The binder covered a surface of hypoxanthine phosphoribosyltransferase from Gemmataceae made of one helix, a short stretch of strand and the loops around them. The helix offered both positive charges and nonpolar side chains, while the loops added prolines, a valine and acidic residues.

Target sequence: MEILIPAEAIAARLDELAEEITRCYRDTPVTVVGILNGSLMFVADLIRRIRLPLRVGFLTASSYRGSATRPGKLEIRDESLPDLTARHVLLLDDILDTGKTLTRVVAHLLDRGAESVKVGVLLRKLGRQEVPFEPDFVAFTIPNRFVVGYGLDHDDEYRHLPYIAALDEATEKGGYVAPAS

Starting binder, 69 residues: GAARVMRELRRQAHETHREVRRAAEERGLEALLVGEEPLDDERLRIQILVFDADDDLVERIIIELRRQR

This is the structural model for those sequences.
């Protein structure tokens, strides 16, 4: 296991990212929607830094049981979300990989009546995108490695680690890039 | 005002999406409305992505809506 992003780097970057988000929305109330379980730590730490009126809710998005053999079958469970009608939504997820899940969740939230949907991700993985999807906020860009920690899991383990680490055998050691504030 | 115009444009966006979705479904495709971005008080840009049965993107549609007169 190789630590890619230490806890102190995450904390520092979230301070900067929260400022970017606060400036982007100015005085507009925001409804934050996290995609569980992976976004748990990201949402919890980020919302306590954002200086805006906020509502917070969560949804899950997973392959539908019994139909996991077809790409694009996505079950979204969002019964606990606050009313999204005419709300400005900030959708938070742990990692942007292919972009297909995020694309479908964005479409879902717009269909639920959101006035706008912007997307923030903790991690953007290089070389994996399959759709023309651009997140509005990115905490870190990482190489194409298998990562755990800070909400990210392998078989539901490691989510609690206060840092992000690579589990894969490195065929090529990579670092991370945080956008300048 | 501007709020009334934008409400009308969002109604048009949903109508447009429904039309595109219906046409896509006749071809075995899925059309998702994934963006609604006000350009100004009188214009709304929408983005619809069209996917095939293998969840591959086959078309990206960008439409700029303006108020009807």
């Amino acid at each position: 296991m190789e630590i890619l992003i230490p806890a102190e780097a995450i904390a520092a970057r979230l301070d900067e990212l929260a400022e970017e988000i606060t400036r982007c929305y100015r005085d507009t109330p925001v409804t934050v929607v996290g995609i569980l379980n992976g976004s748990l730590m990201f949402v919890a730490d980020l919302i306590r830094r954002i200086r805006l009126p906020l509502r917070v809710g969560f949804l899950t998005a997973s392959s539908y049981r019994g139909s996991a053999t077809r790409p694009g079958k996505l079950e979204i469970r969002d019964e606990s979300l606050p009313d999204l009608t005419a709300r400005h939504v900030l959708l938070l997820d742990d990692i942007l990989d292919t972009g297909k899940t995020l694309t479908r969740v964005v479409a879902h939230l717009l269909d639920r009546g959101a006035e706008s949907v912007k997307v923030g991700v903790l991690l953007r993985k290089l070389g994996r995108q399959e759709v023309p999807f651009e997140p509005d906020f990115v905490a870190f860009t990482i190489p194409n490695r298998f990562v755990v920690g800070y909400g990210l899991d392998h078989d539901d383990e490691y989510r609690h680690l206060p840092y992000i680490a690579a589990l894969d055998e490195a065929t090529e050691k990579g670092g991370y890039v945080a956008p300048a504030s | 005002g501007a709020a009334r115009v934008m409400r009308e444009l969002r109604r048009q966006a949903h109508e447009t999406h429904r039309e595109v979705r219906r046409a896509a479904e006749e071809r075995g495709l899925e059309a998702l409305l994934v963006g609604e971005e006000p350009l100004d008080d009188e214009r709304l840009r929408i983005q619809i992505l069209v996917f095939d049965a293998d969840d591959d993107l086959v078309e990206r549609i960008i439409i700029e809506l303006r108020r009807q007169r």

Every structure here was computed, and every verdict on binding is a prediction drawn from scoring a modelled interface, with nothing measured.

At the start, binder L32 lay against target R104 and A107, F51 against target T103 and V131, and L57 and R60 against target P132. Salt bridges joined binder E30 and D55 to target R104, binder D56 to target K100, and binder R10 to target E115.

## Design 1: H14V

H14V, in the binder's first helix, came out level with the start in the prediction. Neither histidine nor valine made steady contact with the target, which probably explains the indifference. The start remained the running best.

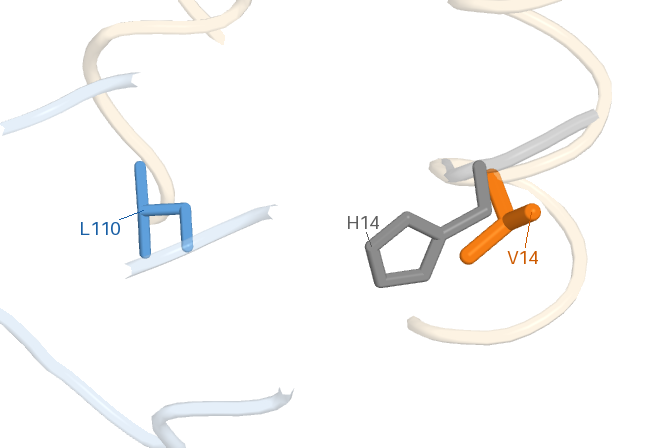
H14V near target L110, with the old side chain gray, the new one orange and target residues blue, as in all the close-ups. Throughout, dashed lines are the polar contacts of just the one model drawn; a bond that most other predictions lack is treated as absent in the text.

## Design 2: E30Y and V34Y

Two first-strand substitutions, E30Y and V34Y, were together inferior by the score. Binder E30 had paired with target R104, and V34 had grazed target T103, V106, A107 and L110. With both tyrosines, the binder could not be placed confidently. Lost charge or added bulk could have been responsible.

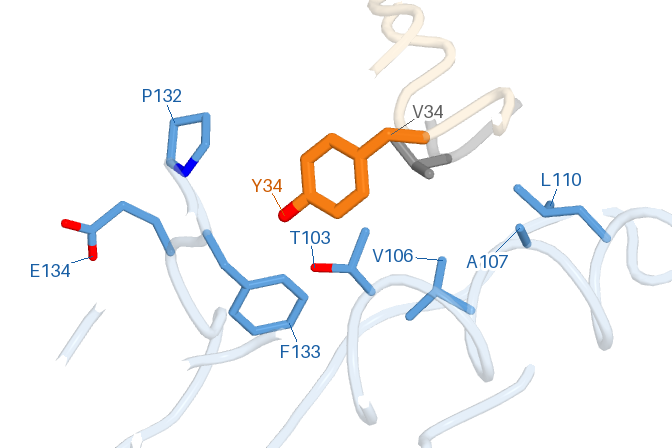
V34Y amid target T103, V106, A107, L110 and F133.

## Design 3: E30F and F51I

Combining E30F with F51I, in the second strand, put the design behind in the prediction. It gave up the acid facing target R104 and the ring resting on target T103 and V131. No reliable binding position emerged, and the blame could not be divided.

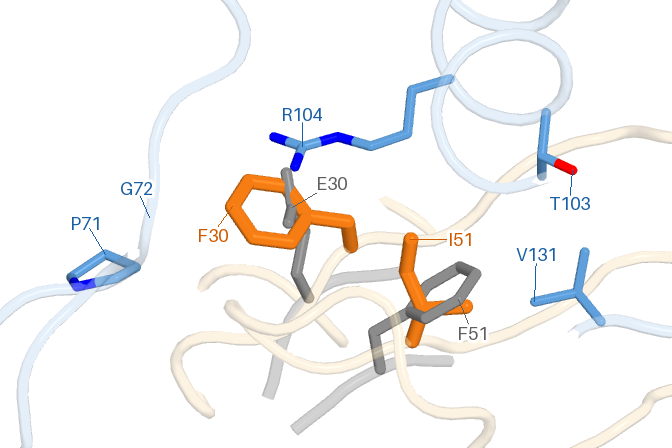
F51I and E30F with target P71, G72, T103, R104 and V131.

## Design 4: L49E

L49E, in the second strand, was inferior by the score. The leucine had lightly touched target T103 and P132, and the glutamate left the modelled complex uncertain. Burying a charge beside these uncharged residues was probably costly.

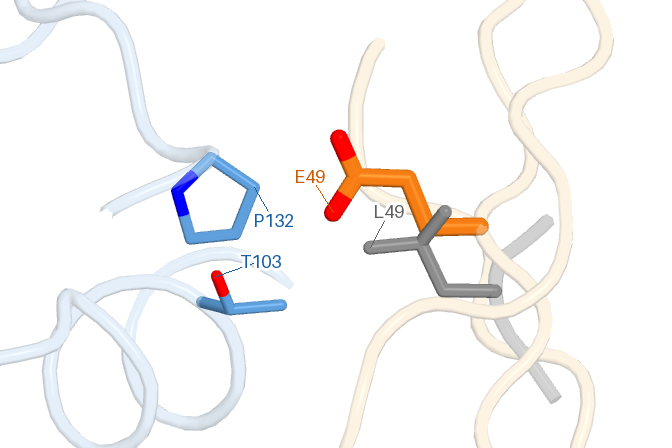
L49E beside target T103 and P132.

## Design 5: L32S and A53E

The pairing of L32S in the first strand and A53E in a loop came out behind in the prediction. Binder L32 had rested on target R104 and A107, while A53 only brushed target R70 and P71. The new placement was uncertain. Serine may have left too little nonpolar surface, though neither substitution was tested alone.

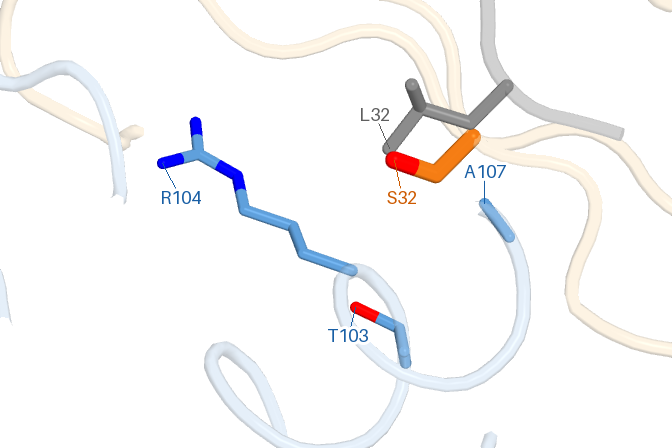
L32S opposite target T103, R104 and A107.

## Design 6: V34A

By the score, V34A was inferior to the start. The valine's contacts with the target helix had been faint, yet with alanine the model found no dependable arrangement. Valine may have filled a useful space, or steadied the binder's strand, a shape it favors more than alanine does.

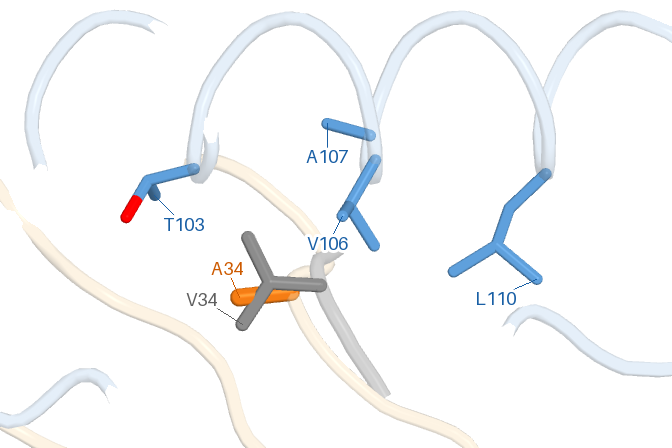
V34A facing target T103, V106, A107 and L110.

## Design 7: D54E

The loop substitution D54E left the score about where it was. Both acids just grazed target P71. Binder D56 lost its salt bridge to target K100, suggesting that this pairing was dispensable. The start was still the running best.

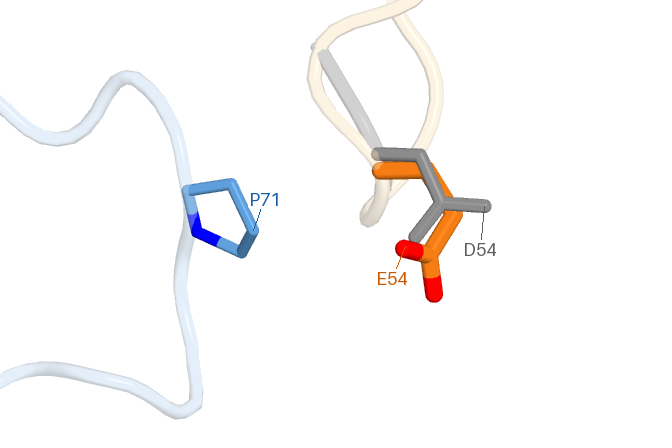
D54E next to target P71.

## Design 8: R60E

R60E, in the third strand, came out ahead in the prediction. Glutamate lay against target P132 just as arginine had, so that contact did not explain the result. Elsewhere, binder Q47 gained a hydrogen bond to the P132 backbone, and L49 replaced F51 against target T103. The charge reversal may have shifted how the sheet sat. This became the running best.

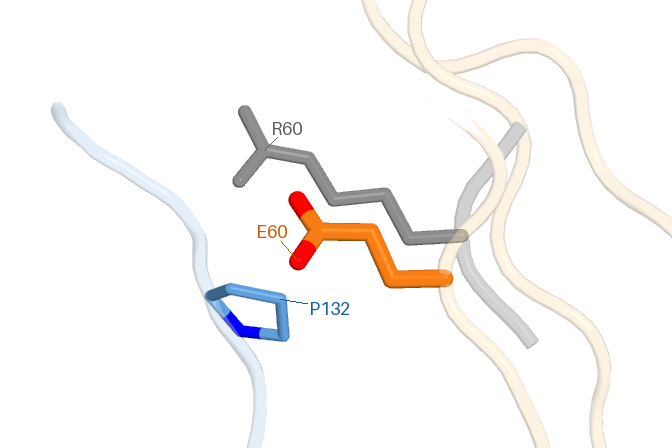
R60E alongside target P132.

## Design 9: T16V and L49F

Adding T16V in the first helix and L49F was superior by the score. Binder position 16 had no steady target contact either way. F49 kept leucine's contacts with target T103 and P132 and also reached V131. Binder F51 returned to T103 and L57 met V131, while the Q47 hydrogen bond disappeared.

A larger ring plausibly suited this nonpolar patch, although T16V could also have contributed. Both substitutions joined R60E in the running best.

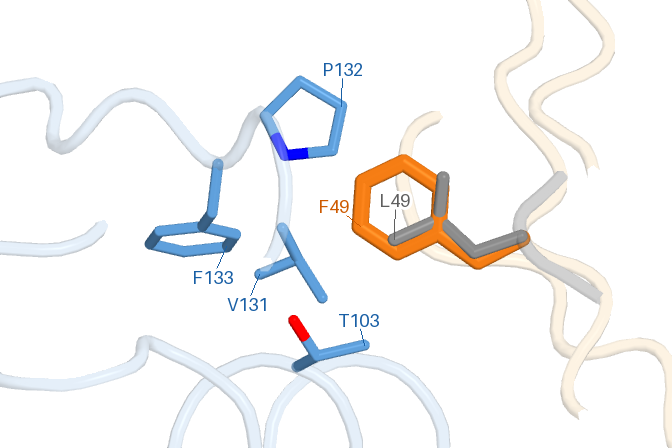
L49F among target T103, V131, P132 and F133.

## Design 10: E36N

With E36N in the first strand, the design came out ahead in the prediction. The glutamate had only skimmed target L110, whereas asparagine hydrogen-bonded to the backbone of target E115. An amide can donate a hydrogen bond that a charged glutamate cannot, and it avoids bringing one acid near another. E36N was carried forward into the running best.

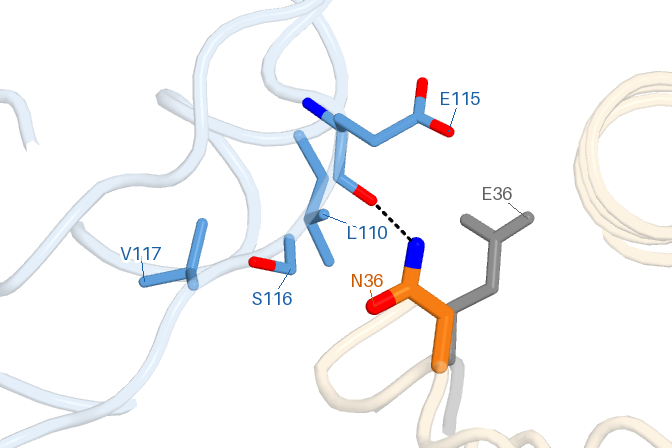
E36N near target L110, E115, S116 and V117.

## Design 11: N36H

N36H was inferior to the running best by the score. Histidine leaned on target L110 but lost the bond to the target E115 backbone. That bond was apparently worth more than the added packing, so asparagine stayed.

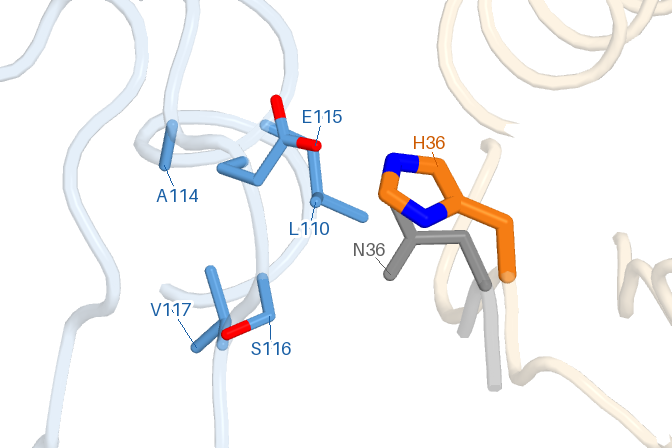
N36H with target L110 and the stretch from A114 to V117.

## Design 12: L32F and D55L

Together, L32F and the loop substitution D55L came out behind in the prediction. Binder F32 still covered target R104 and A107, and L55 kept the contact with target G72 and the backbone hydrogen bond to target K100. But R104 lost its salt bridges to both binder positions 55 and 30. Binder F51 also left target T103, and binder D56 sat near the like-charged target E130. Leaving R104 unpaired was a likely cost, though the two substitutions could not be separated.

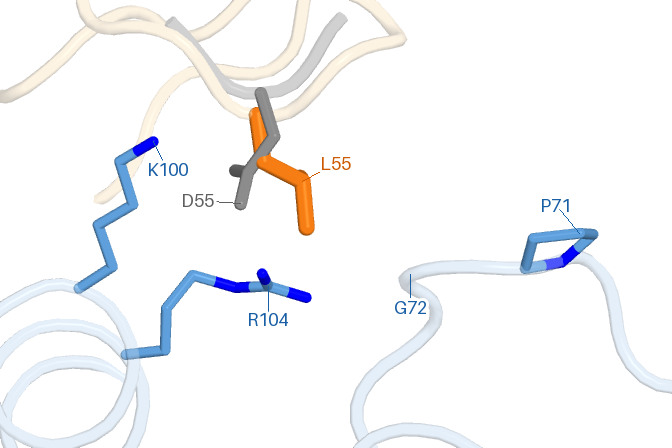
D55L near target P71, G72, K100 and R104.

## Design 13: V34W

V34W finished far behind in the prediction. In the running best, valine sat against target T103. Tryptophan extended to target V106, V119 and F133 as well, and binder L32 picked up T103. However, binder N36 lost its bond to target E115, and binder L57 left target V131. The large ring probably forced the surrounding interface out of position.

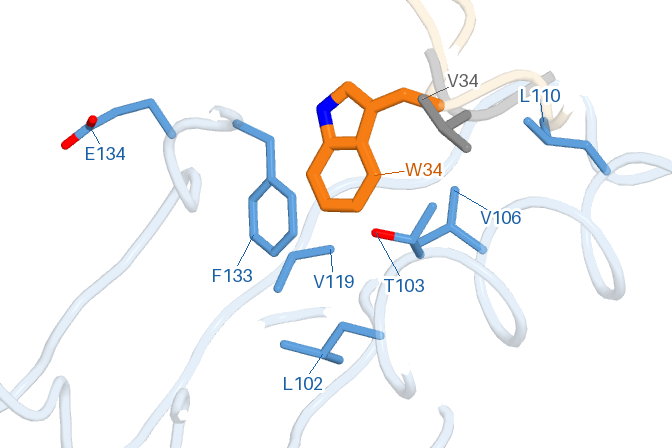
V34W with target L102, T103, V106, L110, V119 and F133.

## Design 14: V34N

By the score, V34N was far inferior to the running best. Asparagine touched target F133 instead of T103, binder L32 took up T103, and the binder N36 hydrogen bond was again lost. A polar amide likely fitted poorly in these nonpolar surroundings. Together with alanine and tryptophan, this suggested that both size and chemistry mattered here.

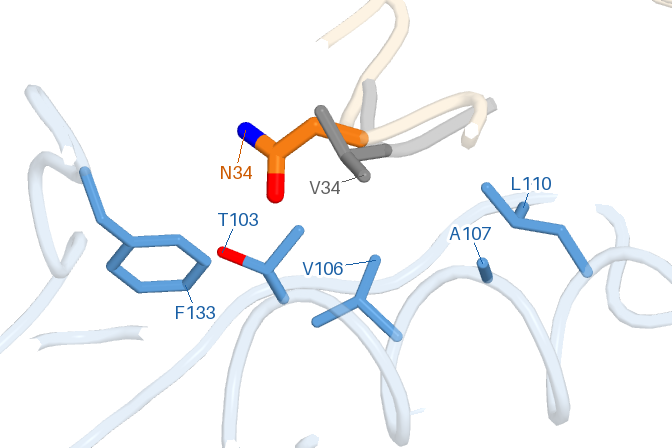
V34N facing target T103, V106, A107, L110 and F133.

## Design 15: R10N

R10N, in the first helix, roughly tied with the running best in the prediction. Arginine had given target E115 a salt bridge, packing and a hydrogen bond to its backbone, while asparagine hardly reached it. The contacts did not explain why losing so much mattered so little. R10 was retained.

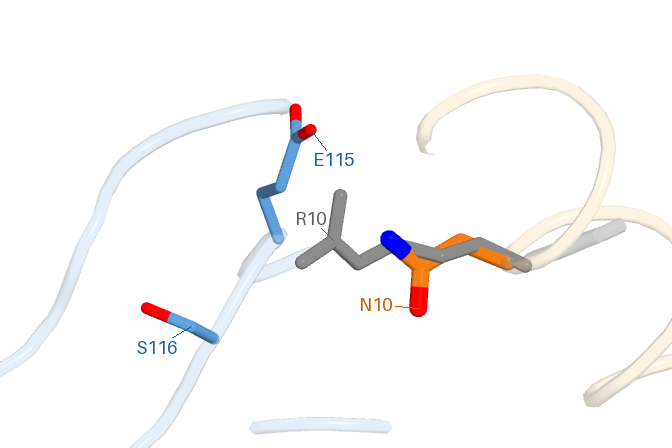
R10N beside target E115 and S116.

## Design 16: E30M

E30M proved inferior by the score. Methionine only brushed target R104, where glutamate had formed a salt bridge. A side chain of similar length apparently could not stand in for the charge.

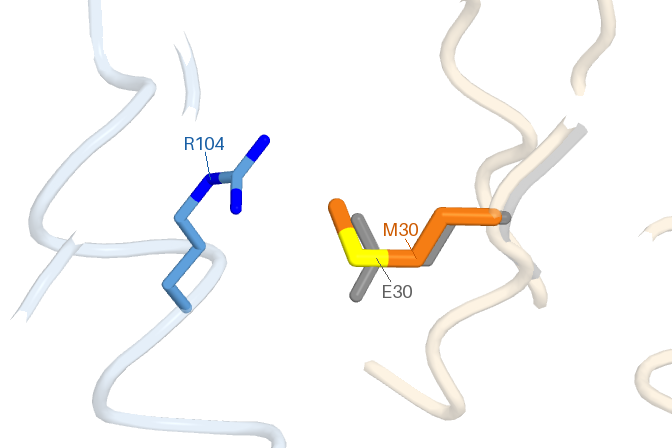
E30M opposite target R104.

## Design 17: E30F

On its own, E30F came out behind the running best in the prediction. The ring made glancing contact with target P71 and R104 in place of the salt bridge. Like methionine, it pointed to a preference for negative charge here.

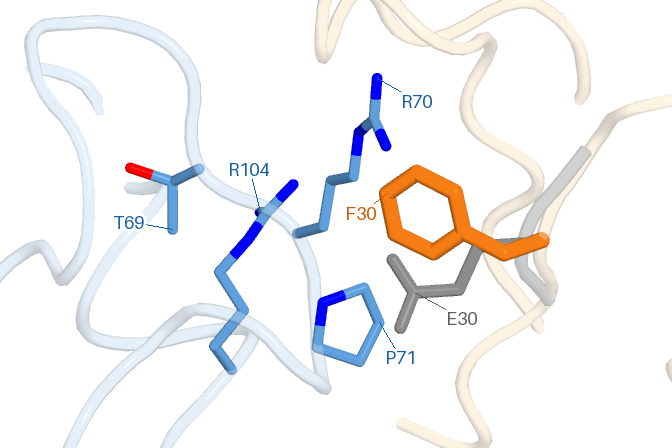
E30F near target T69, R70, P71 and R104.

## The final design and the target's preferences

Design 10, carrying T16V, E36N, L49F and R60E, was the overall best. It was far superior to the start by the score, with a confidently predicted interface.

Final binder: GAARVMRELRRQAHEVHREVRRAAEERGLEALLVGNEPLDDERLRIQIFVFDADDDLVEEIIIELRRQR

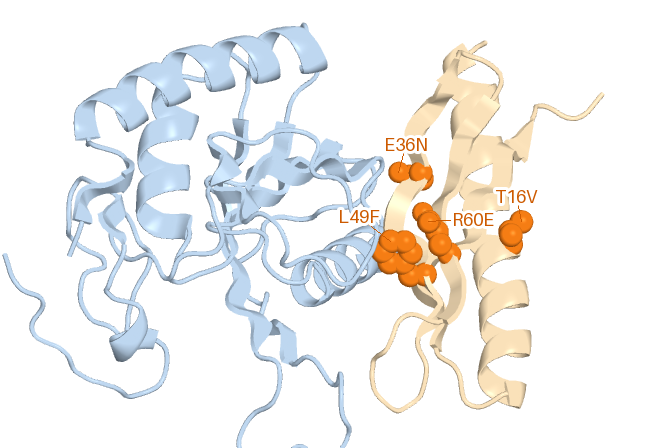
The final complex, with the target pale blue, the binder pale orange and the side chains changed from the start as orange spheres.

The predictions favored a nonpolar center: binder F49, F51 and L57 over target T103, V131, P132 and F133, with L32 and L33 along the target helix. Binder position 34 did best as valine, and smaller, bulkier or polar replacements all fell behind.

Around that center, they favored acids facing target R104, most clearly binder E30 and probably D55. Asparagine at binder position 36 supplied a hydrogen bond to the target E115 backbone, and glutamate was preferred to arginine at position 60, for less obvious reasons. Binder positions 10, 14 and 54 tolerated the substitutions tried. The changes to avoid, by these predictions, were an acid at binder position 49, loss of the charge at 30, and extra packing gained at the expense of the N36 hydrogen bond.